# Mutations in a minibinder designed against FlgN

The target was the FlgN protein from Planctomycetes bacterium Pan216.

Target sequence: MIDRIQQLLENLESLLTELSELQLEKQRALASLDADELVTLSNQEEVLSSELARQSKARDRFAAEQLEETPPLPGAFQRLVRDLPSQTRAMVEDRLARIERLADAVKLKAASNWLLTYRNSQHVDQVLGIIANAANPSHVPGEQASPVASGHGLVLDSTA

Starting binder sequence: MIVEKIEKAVDELYERNKNTPYAEEIEILYRDILRIIFFYKVLQKDLKFYKKYFHENGFYFHPI

Predicted starting complex, target first:
């Protein structure tokens, strides 16, 4: 039993550590507007998030089985740990405390990257609005109001 | 969708100018606009991921 508990916790801690490092890479990619890197990191983030959820469920199922809870009740793993012998319980609780701090850090980084993604999306949406207006002017074929528009033909007569 | 409208307009601009003295500059502009659209689509996908993830999981995916 204790060997399985330690394996489950090792799997969770390893995934959280990897996700935490990925989130820092993603934050830098968001700040530098690196779309290609963002695709790679976002795909990896989805994979790690799914694996973390799967391992968390595996931990909860294991605890419910050991406690013979049918149907499984919330907090089964904490109840299982509380029933461990005192020396073993202290060791597991110390590891759980580290995992909880790491999980909290992961949540904060995810929330931060969510806000950065939202902010960047707003800025890009504004840029796209400018481009859309330039691409669909109200019947203005090569208007002479701006040397840039006139010199490069960026504002052309559009049927749109 | 604003994106589809821009893609259509940019395609038309490129086709109209690819055989003109401005062809090289228009090609650079065309590619730059498509890269901005690509970035927007990536950001929109990420917004859906975070919205789904936090809405369904309450800002948590830690084991406890």
């Amino acid at each position: 039993m204790i060997d399985r508990i330690q394996q489950l916790l090792e799997n969770l801690e390893s995934l959280l550590t990897e996700l935490s490092e990925l989130q820092l890479e993603k934050q830098r990619a968001l700040a530098s507007l690196d779309a290609d890197e963002l695709v790679t990191l976002s795909n990896q983030e989805e994979v790690l998030s799914s694996e973390l959820a799967r391992q968390s469920k595996a931990r909860d199922r294991f605890a419910a089985e050991q406690l013979e809870e049918t149907p499984p009740l919330p907090g089964a793993f904490q109840r299982l740990v509380r029933d461990l012998p005192s020396q073993t319980r202290a060791m597991v609780e110390d590891r759980l405390a580290r995992i909880e701090r790491l999980a909290d850090a992961v949540k904060l980084k995810a929330a931060s990257n969510w806000l950065l993604t939202y902010r960047n999306s707003q800025h890009v949406d504004q840029v796209l609005g400018i481009i859309a207006n330039a691409a669909n002017p109200s019947h203005v074929p090569g208007e002479q109001a701006s040397p840039v528009a006139s010199g490069h033909g960026l504002v052309l007569d559009s049927t749109a | 969708m604003i994106v589809e409208k821009i893609e259509k307009a940019v395609d038309e601009l490129y086709e109209r100018n690819k055989n003109t003295p401005y062809a090289e500059e228009i090609e650079i502009l065309y590619r730059d606009i498509l890269r901005i659209i690509f970035f927007y689509k990536v950001l929109q996908k990420d917004l859906k991921f975070y919205k789904k993830y936090f809405h369904e999981n309450g800002f948590y995916f830690h084991p406890i």

All structures and binding effects described here were predicted by computation rather than measured in a laboratory.

## L13F + F49L

The L13F + F49L variant was predicted to lose affinity relative to the starting design. Binder F49, in helix 2, had lain against target E45 and E46, whereas the smaller leucine reached only E46. In helix 1, L13 had no steady contact, and phenylalanine only grazed target A135. The pose also shifted: binder M1 met target D125 and L128, while binder I2 left target A132 and binder R35 lost its salt bridge with target D36. Neither mutation could be blamed alone, and the starting design remained the current lead.

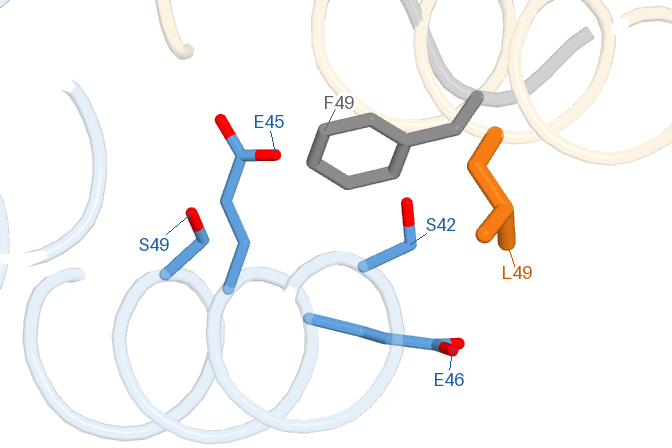
F49L is shown near target E45 and E46, with the old side chain in gray, the new one in orange and target residues in blue. In every panel, a dashed line is a polar contact in that particular model; the text counts only contacts that most of the models share.

## Y50L + P63V

When Y50L + P63V was tested, modelled binding dropped sharply, and the variant was discarded. Binder Y50, in helix 2, had hydrogen-bonded to target K26 and E45 and rested against E45, A110, N113 and W114. Leucine, with neither ring nor hydroxyl, kept only W114. Binder D46 gained a hydrogen bond to target T117 but also sat near the like charge of E45. In the terminal loop, V63 retained proline's contact with target I99 and added a backbone hydrogen bond to target R59, so the tyrosine was the likelier source of the loss.

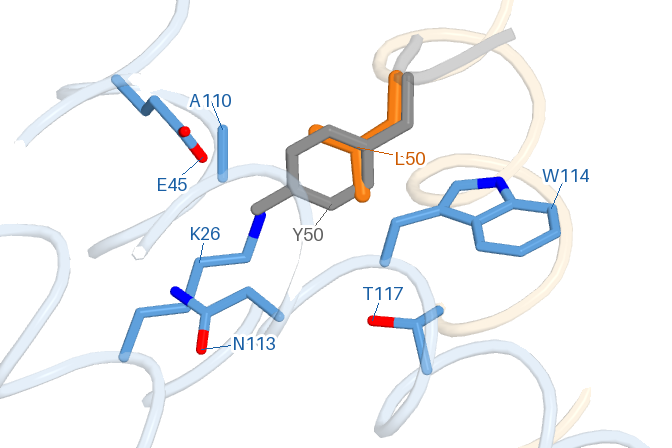
Y50L is shown with target K26, E45, A110, N113, W114 and T117.

## Y22F + D46I

Y22F + D46I moved predicted binding in neither direction and was not adopted. Binder loop position 22 had no steady target contact with either residue. In helix 2, D46 had formed a salt bridge with target K26 and a hydrogen bond to S42, which isoleucine exchanged for nonpolar contact with K26, L38 and T117. The added packing may have offset the lost polar bonds, including a further salt bridge between binder R35 and target D36.

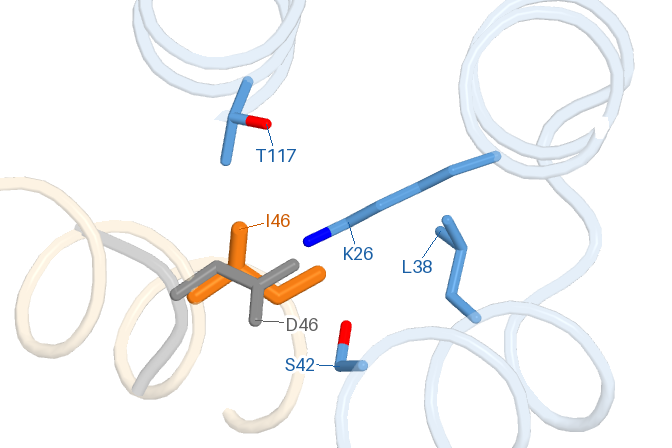
D46I is shown with target K26, L38, S42 and T117.

## L13F + F39L

Introducing L13F + F39L resulted in a predicted improvement in binding, and this variant became the current lead. Binder F39, in helix 2, had occupied a hydrophobic patch formed by target L33, A35, L38 and V124. Leucine kept all but L38, while position 13 had no steady contact before or after. Binder M1 picked up target D125, and binder I2 and R35 lost their contacts. Leucine may have fitted the patch more comfortably than a rigid ring, but the contacts did not clearly explain the gain or assign it to one mutation.

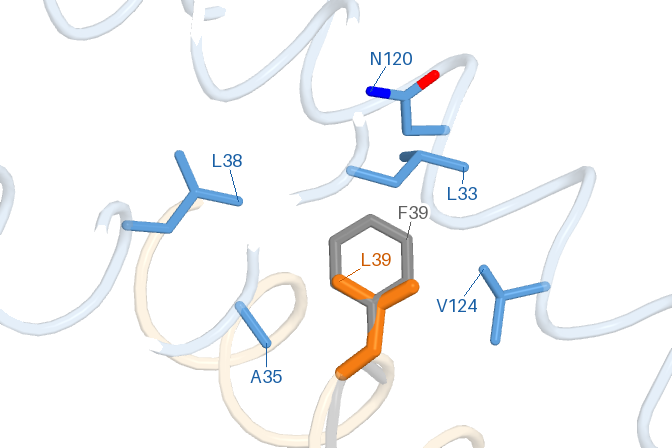
F39L is shown with target L33, A35, L38, N120 and V124.

## I6V + I28E

The prediction for I6V + I28E was flat, so the current lead stood. Binder I6, in helix 1, had touched target L128, and valine touched both L128 and A132, consistent with a small hydrophobic residue sufficing there. Position 28, in helix 2, had no steady contact as isoleucine or glutamate. Nearby, binder Y40 gained a hydrogen bond to target D125 as binder M1 lost touch with it.

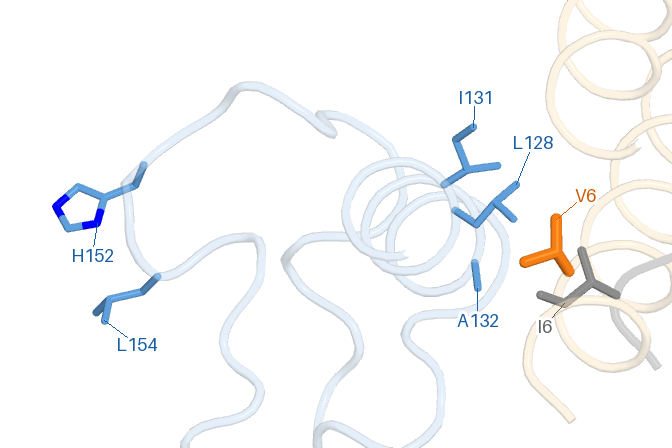
I6V is shown with target L128, I131, A132, H152 and L154.

## L47F + Y50Q

Against the current lead, L47F + Y50Q lost heavily on predicted binding and was dropped. Binder F47, in helix 2, kept leucine's contacts with target T117 and Y118 and added W114. Q50 stayed against W114 and hydrogen-bonded to its backbone and to T117, but gave up tyrosine's contacts with K26, E45, A110 and N113. Binder D46 again sat close to target E45, and binder Q44 lost its hydrogen bond to target S121. Together with Y50L, this suggested that neither a nonpolar nor a polar side chain alone could replace the tyrosine, although L47F may have contributed.

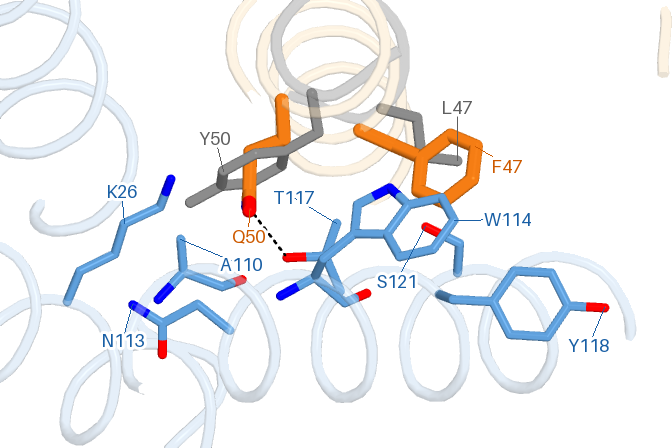
L47F and Y50Q are shown with target K26, A110, N113, W114, T117, Y118 and S121.

## K5T + L43R

The K5T + L43R variant was predicted to lose much of its affinity and was rejected. No reliable bound arrangement emerged, so its contacts could not be described. In the current lead, binder K5 in helix 1 had no steady contact, whereas L43 in helix 2 sat against target T117, N120 and S121. Forcing a long, charged arginine against this uncharged stretch of helix was the more plausible cause, though that remained an inference.

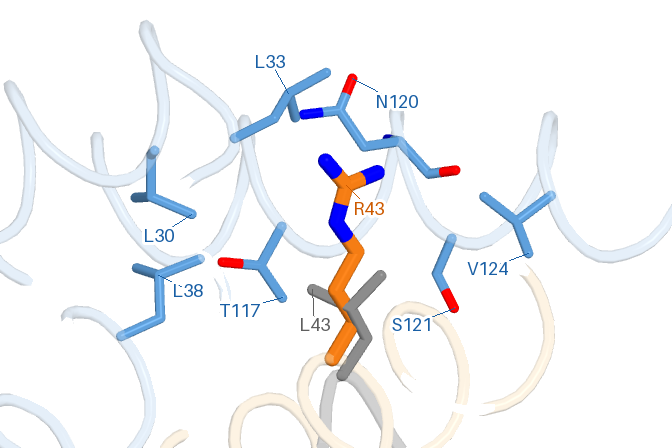
L43R is shown with target L30, L33, L38, T117, N120, S121 and V124.

## Y53S + F54I

With Y53S + F54I, modelled binding held steady, and the current lead was retained. Both binder positions lay late in helix 2. Position 53 only brushed target S49, whether as tyrosine or serine. F54 had contacted target A110 and W114, and isoleucine kept W114 alone. Aromatic rings therefore appeared dispensable at this edge of the interface.

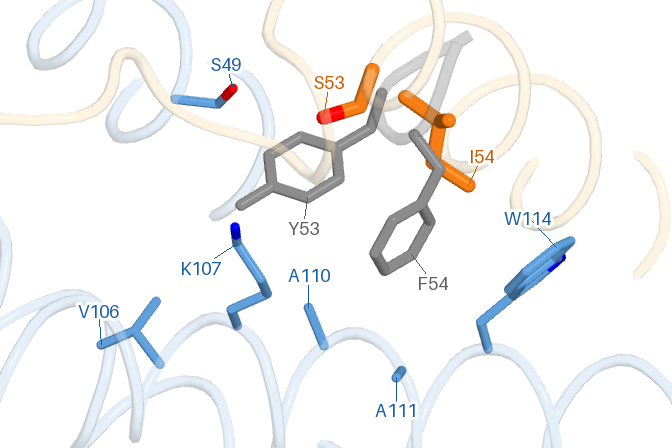
Y53S and F54I are shown with target S49, K107, A110, A111 and W114.

## N17H + F61Y

N17H + F61Y left predicted binding essentially where it was and was not carried forward. Neither binder position 17, in helix 1, nor position 61, in the terminal loop, held a steady target contact before or after mutation. The new imidazole ring and hydroxyl group apparently found no lasting partner.

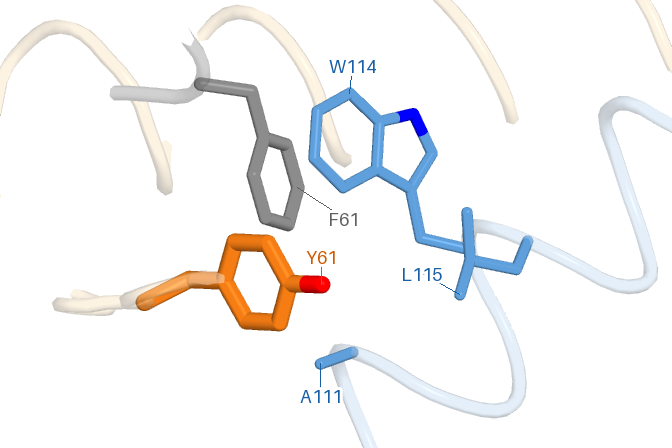
F61Y is shown near target A111, W114 and L115, with the old binder laid onto the new pose.

## L43I + L47S

Giving the binder L43I + L47S produced a predicted loss of binding, and the variant was set aside. Binder I43 kept target N120 and S121 but exchanged T117 for V124. One helical turn away, L47 had covered target T117 and Y118, whereas the small, polar serine scarcely reached T117. Binder M1 and Y40 also lost their packing against target D125. Reduced cover over T117 and Y118 offered a reasonable explanation, but the mutations were not separated.

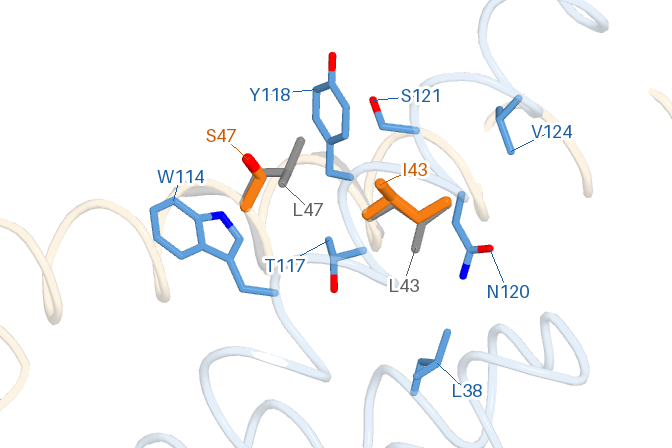
L43I and L47S are shown with target T117, Y118, N120, S121 and V124.

## K5E + K8R

For K5E + K8R, the computed verdict was no change in binding, and neither mutation was adopted from this variant. Both binder positions lay in helix 1 and lacked steady target contacts before and after. The charge reversal at position 5 and the conservative exchange at position 8 were thus tolerated together, probably because neither residue had a partner to lose.

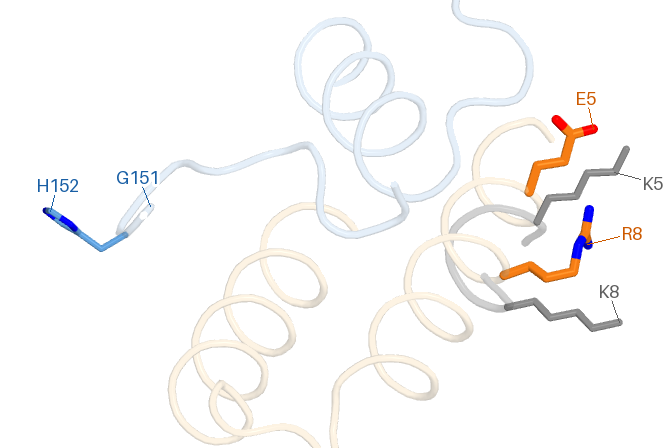
K5E and K8R are shown with target G151 and H152.

## V10E + L29Q

Compared with the current lead, V10E + L29Q was predicted to bind less well and was not kept. Binder V10 in helix 1 and L29 in helix 2 had no steady target contacts. Their replacements engaged the target's C-terminal region: E10 hydrogen-bonded to H152 and the backbone of G153, and Q29 to the backbone of V148. However, the pose shifted and binder M1 left target D125. The new bonds did not explain the loss; the original hydrophobic residues may have helped hold the binder's helices together.

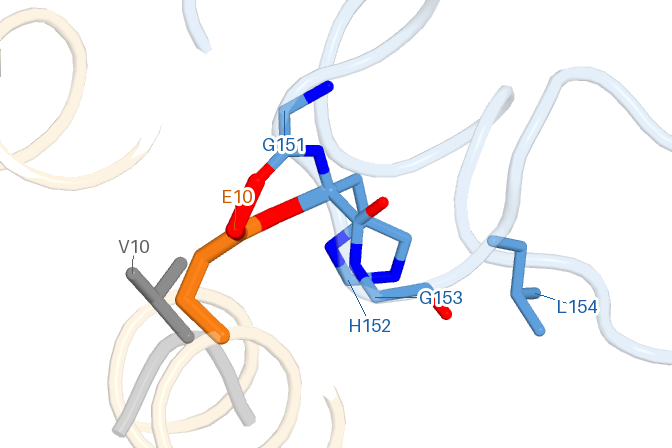
V10E is shown with target G151, H152, G153 and L154.

## L39I + V42A

The L39I + V42A variant was expected to lose affinity and did not replace the current lead. Binder L39 had reached target L33, A35 and V124, but isoleucine, which branches closer to the backbone, reached only L33. Binder V42, also in helix 2, had lain against target L38 and V39, whereas alanine only skimmed A35 and V39. Both mutations thinned the packing on this hydrophobic patch, and new contacts from binder L43 to target V124 and binder D46 to target T117 apparently did not compensate.

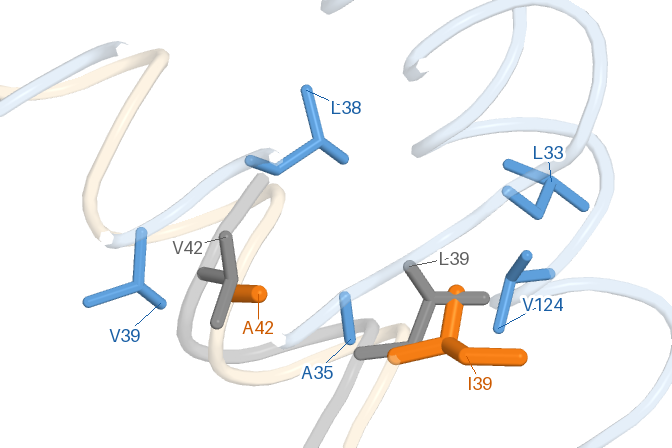
L39I and V42A are shown with target L33, A35, L38, V39 and V124.

## F13Y + L39A

When F13Y + L39A was tested, modelled binding fell, and the current lead again stood. Binder position 13 had no steady contact with either ring. A39 lost target V124 and made only glancing contact with L33 and A35. Binder L43 gained target L33, while binder M1 lost target D125. As with L39I, the result suggested that position 39 needed enough reach to span the patch from L33 to V124.

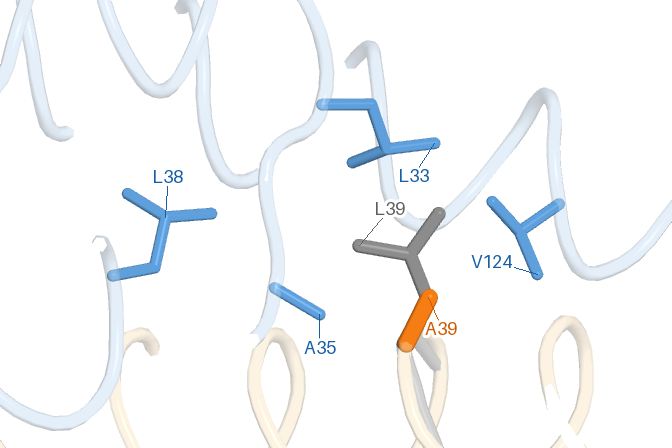
L39A is shown with target L33, A35, L38 and V124.

## K5E + I6V

K5E + I6V pushed predicted binding upward, and this variant became the current lead. Binder V6 again added target A132 to the L128 contact made by isoleucine, while position 5 remained without a steady partner. Each mutation had already appeared in a variant with unchanged predicted binding, so neither could take sole credit. Valine may have let helix 1 settle more snugly, but the contacts explained the gain only in part.

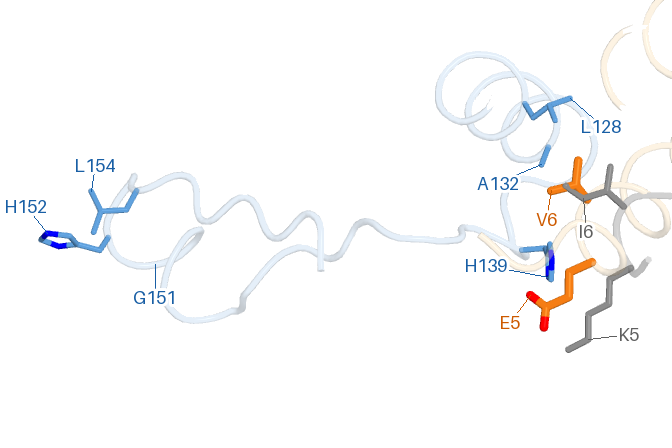
K5E and I6V are shown with target L128, A132, H139, G151, H152 and L154.

## F13P + K45A

Introducing F13P + K45A led to a predicted loss of binding, and the variant was rejected. In the current lead, binder F13 rested on target A135, and binder K45 in helix 2 lightly touched target N43. Neither replacement held a steady contact. Binder M1 also lost target D125 and L128, and binder I37 lost L128, although binder I2, F61 and I64 gained contacts. Proline cannot donate a backbone hydrogen bond and may have distorted helix 1, but an effect of K45A was not excluded.

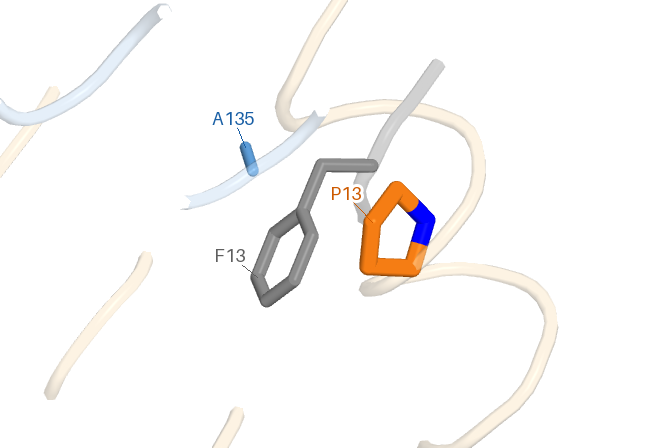
F13P is shown with target A135.

## Final design and interface preferences

The best design overall carried K5E + I6V + L13F + F39L. It was predicted to bind better than the starting design, and its interface was modelled with confidence.

Final binder sequence: MIVEEVEKAVDEFYERNKNTPYAEEIEILYRDILRIIFLYKVLQKDLKFYKKYFHENGFYFHPI

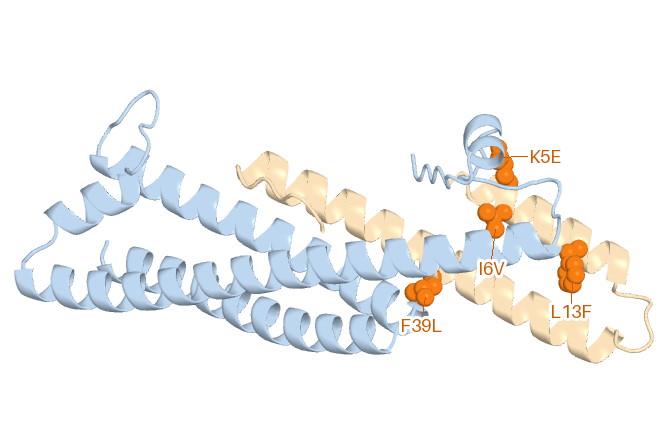
The final complex is shown with the target in pale blue, the binder in pale orange and the side chains that differ from the start as orange spheres.

The predictions favored an interface carried mainly by binder helix 2, although paired mutations made each positional preference an inference. Tyrosine was preferred at binder position 50, with its ring against target A110, N113 and W114 and hydrogen bonds to K26 and E45. Leucine suited positions 43 and 47, over the target helix from T117 to S121. Leucine at 39 and valine at 42 covered the hydrophobic patch of target L33, A35, L38, V39 and V124. In helix 1, valine at 6 and phenylalanine at 13 provided nonpolar contact with target L128, A132 and A135.

Binder position 46 accepted aspartate or isoleucine, and positions 8, 17, 22, 28, 53, 54 and 61 tolerated the substitutions tried. The predictions most strongly disfavored variants that replaced binder Y50 or placed arginine at 43. They also weighed against those with isoleucine at 39 or 43, small residues at 39, 42 or 47, leucine at 49, proline within helix 1, or polar residues at 10 and 29, even when these formed new hydrogen bonds.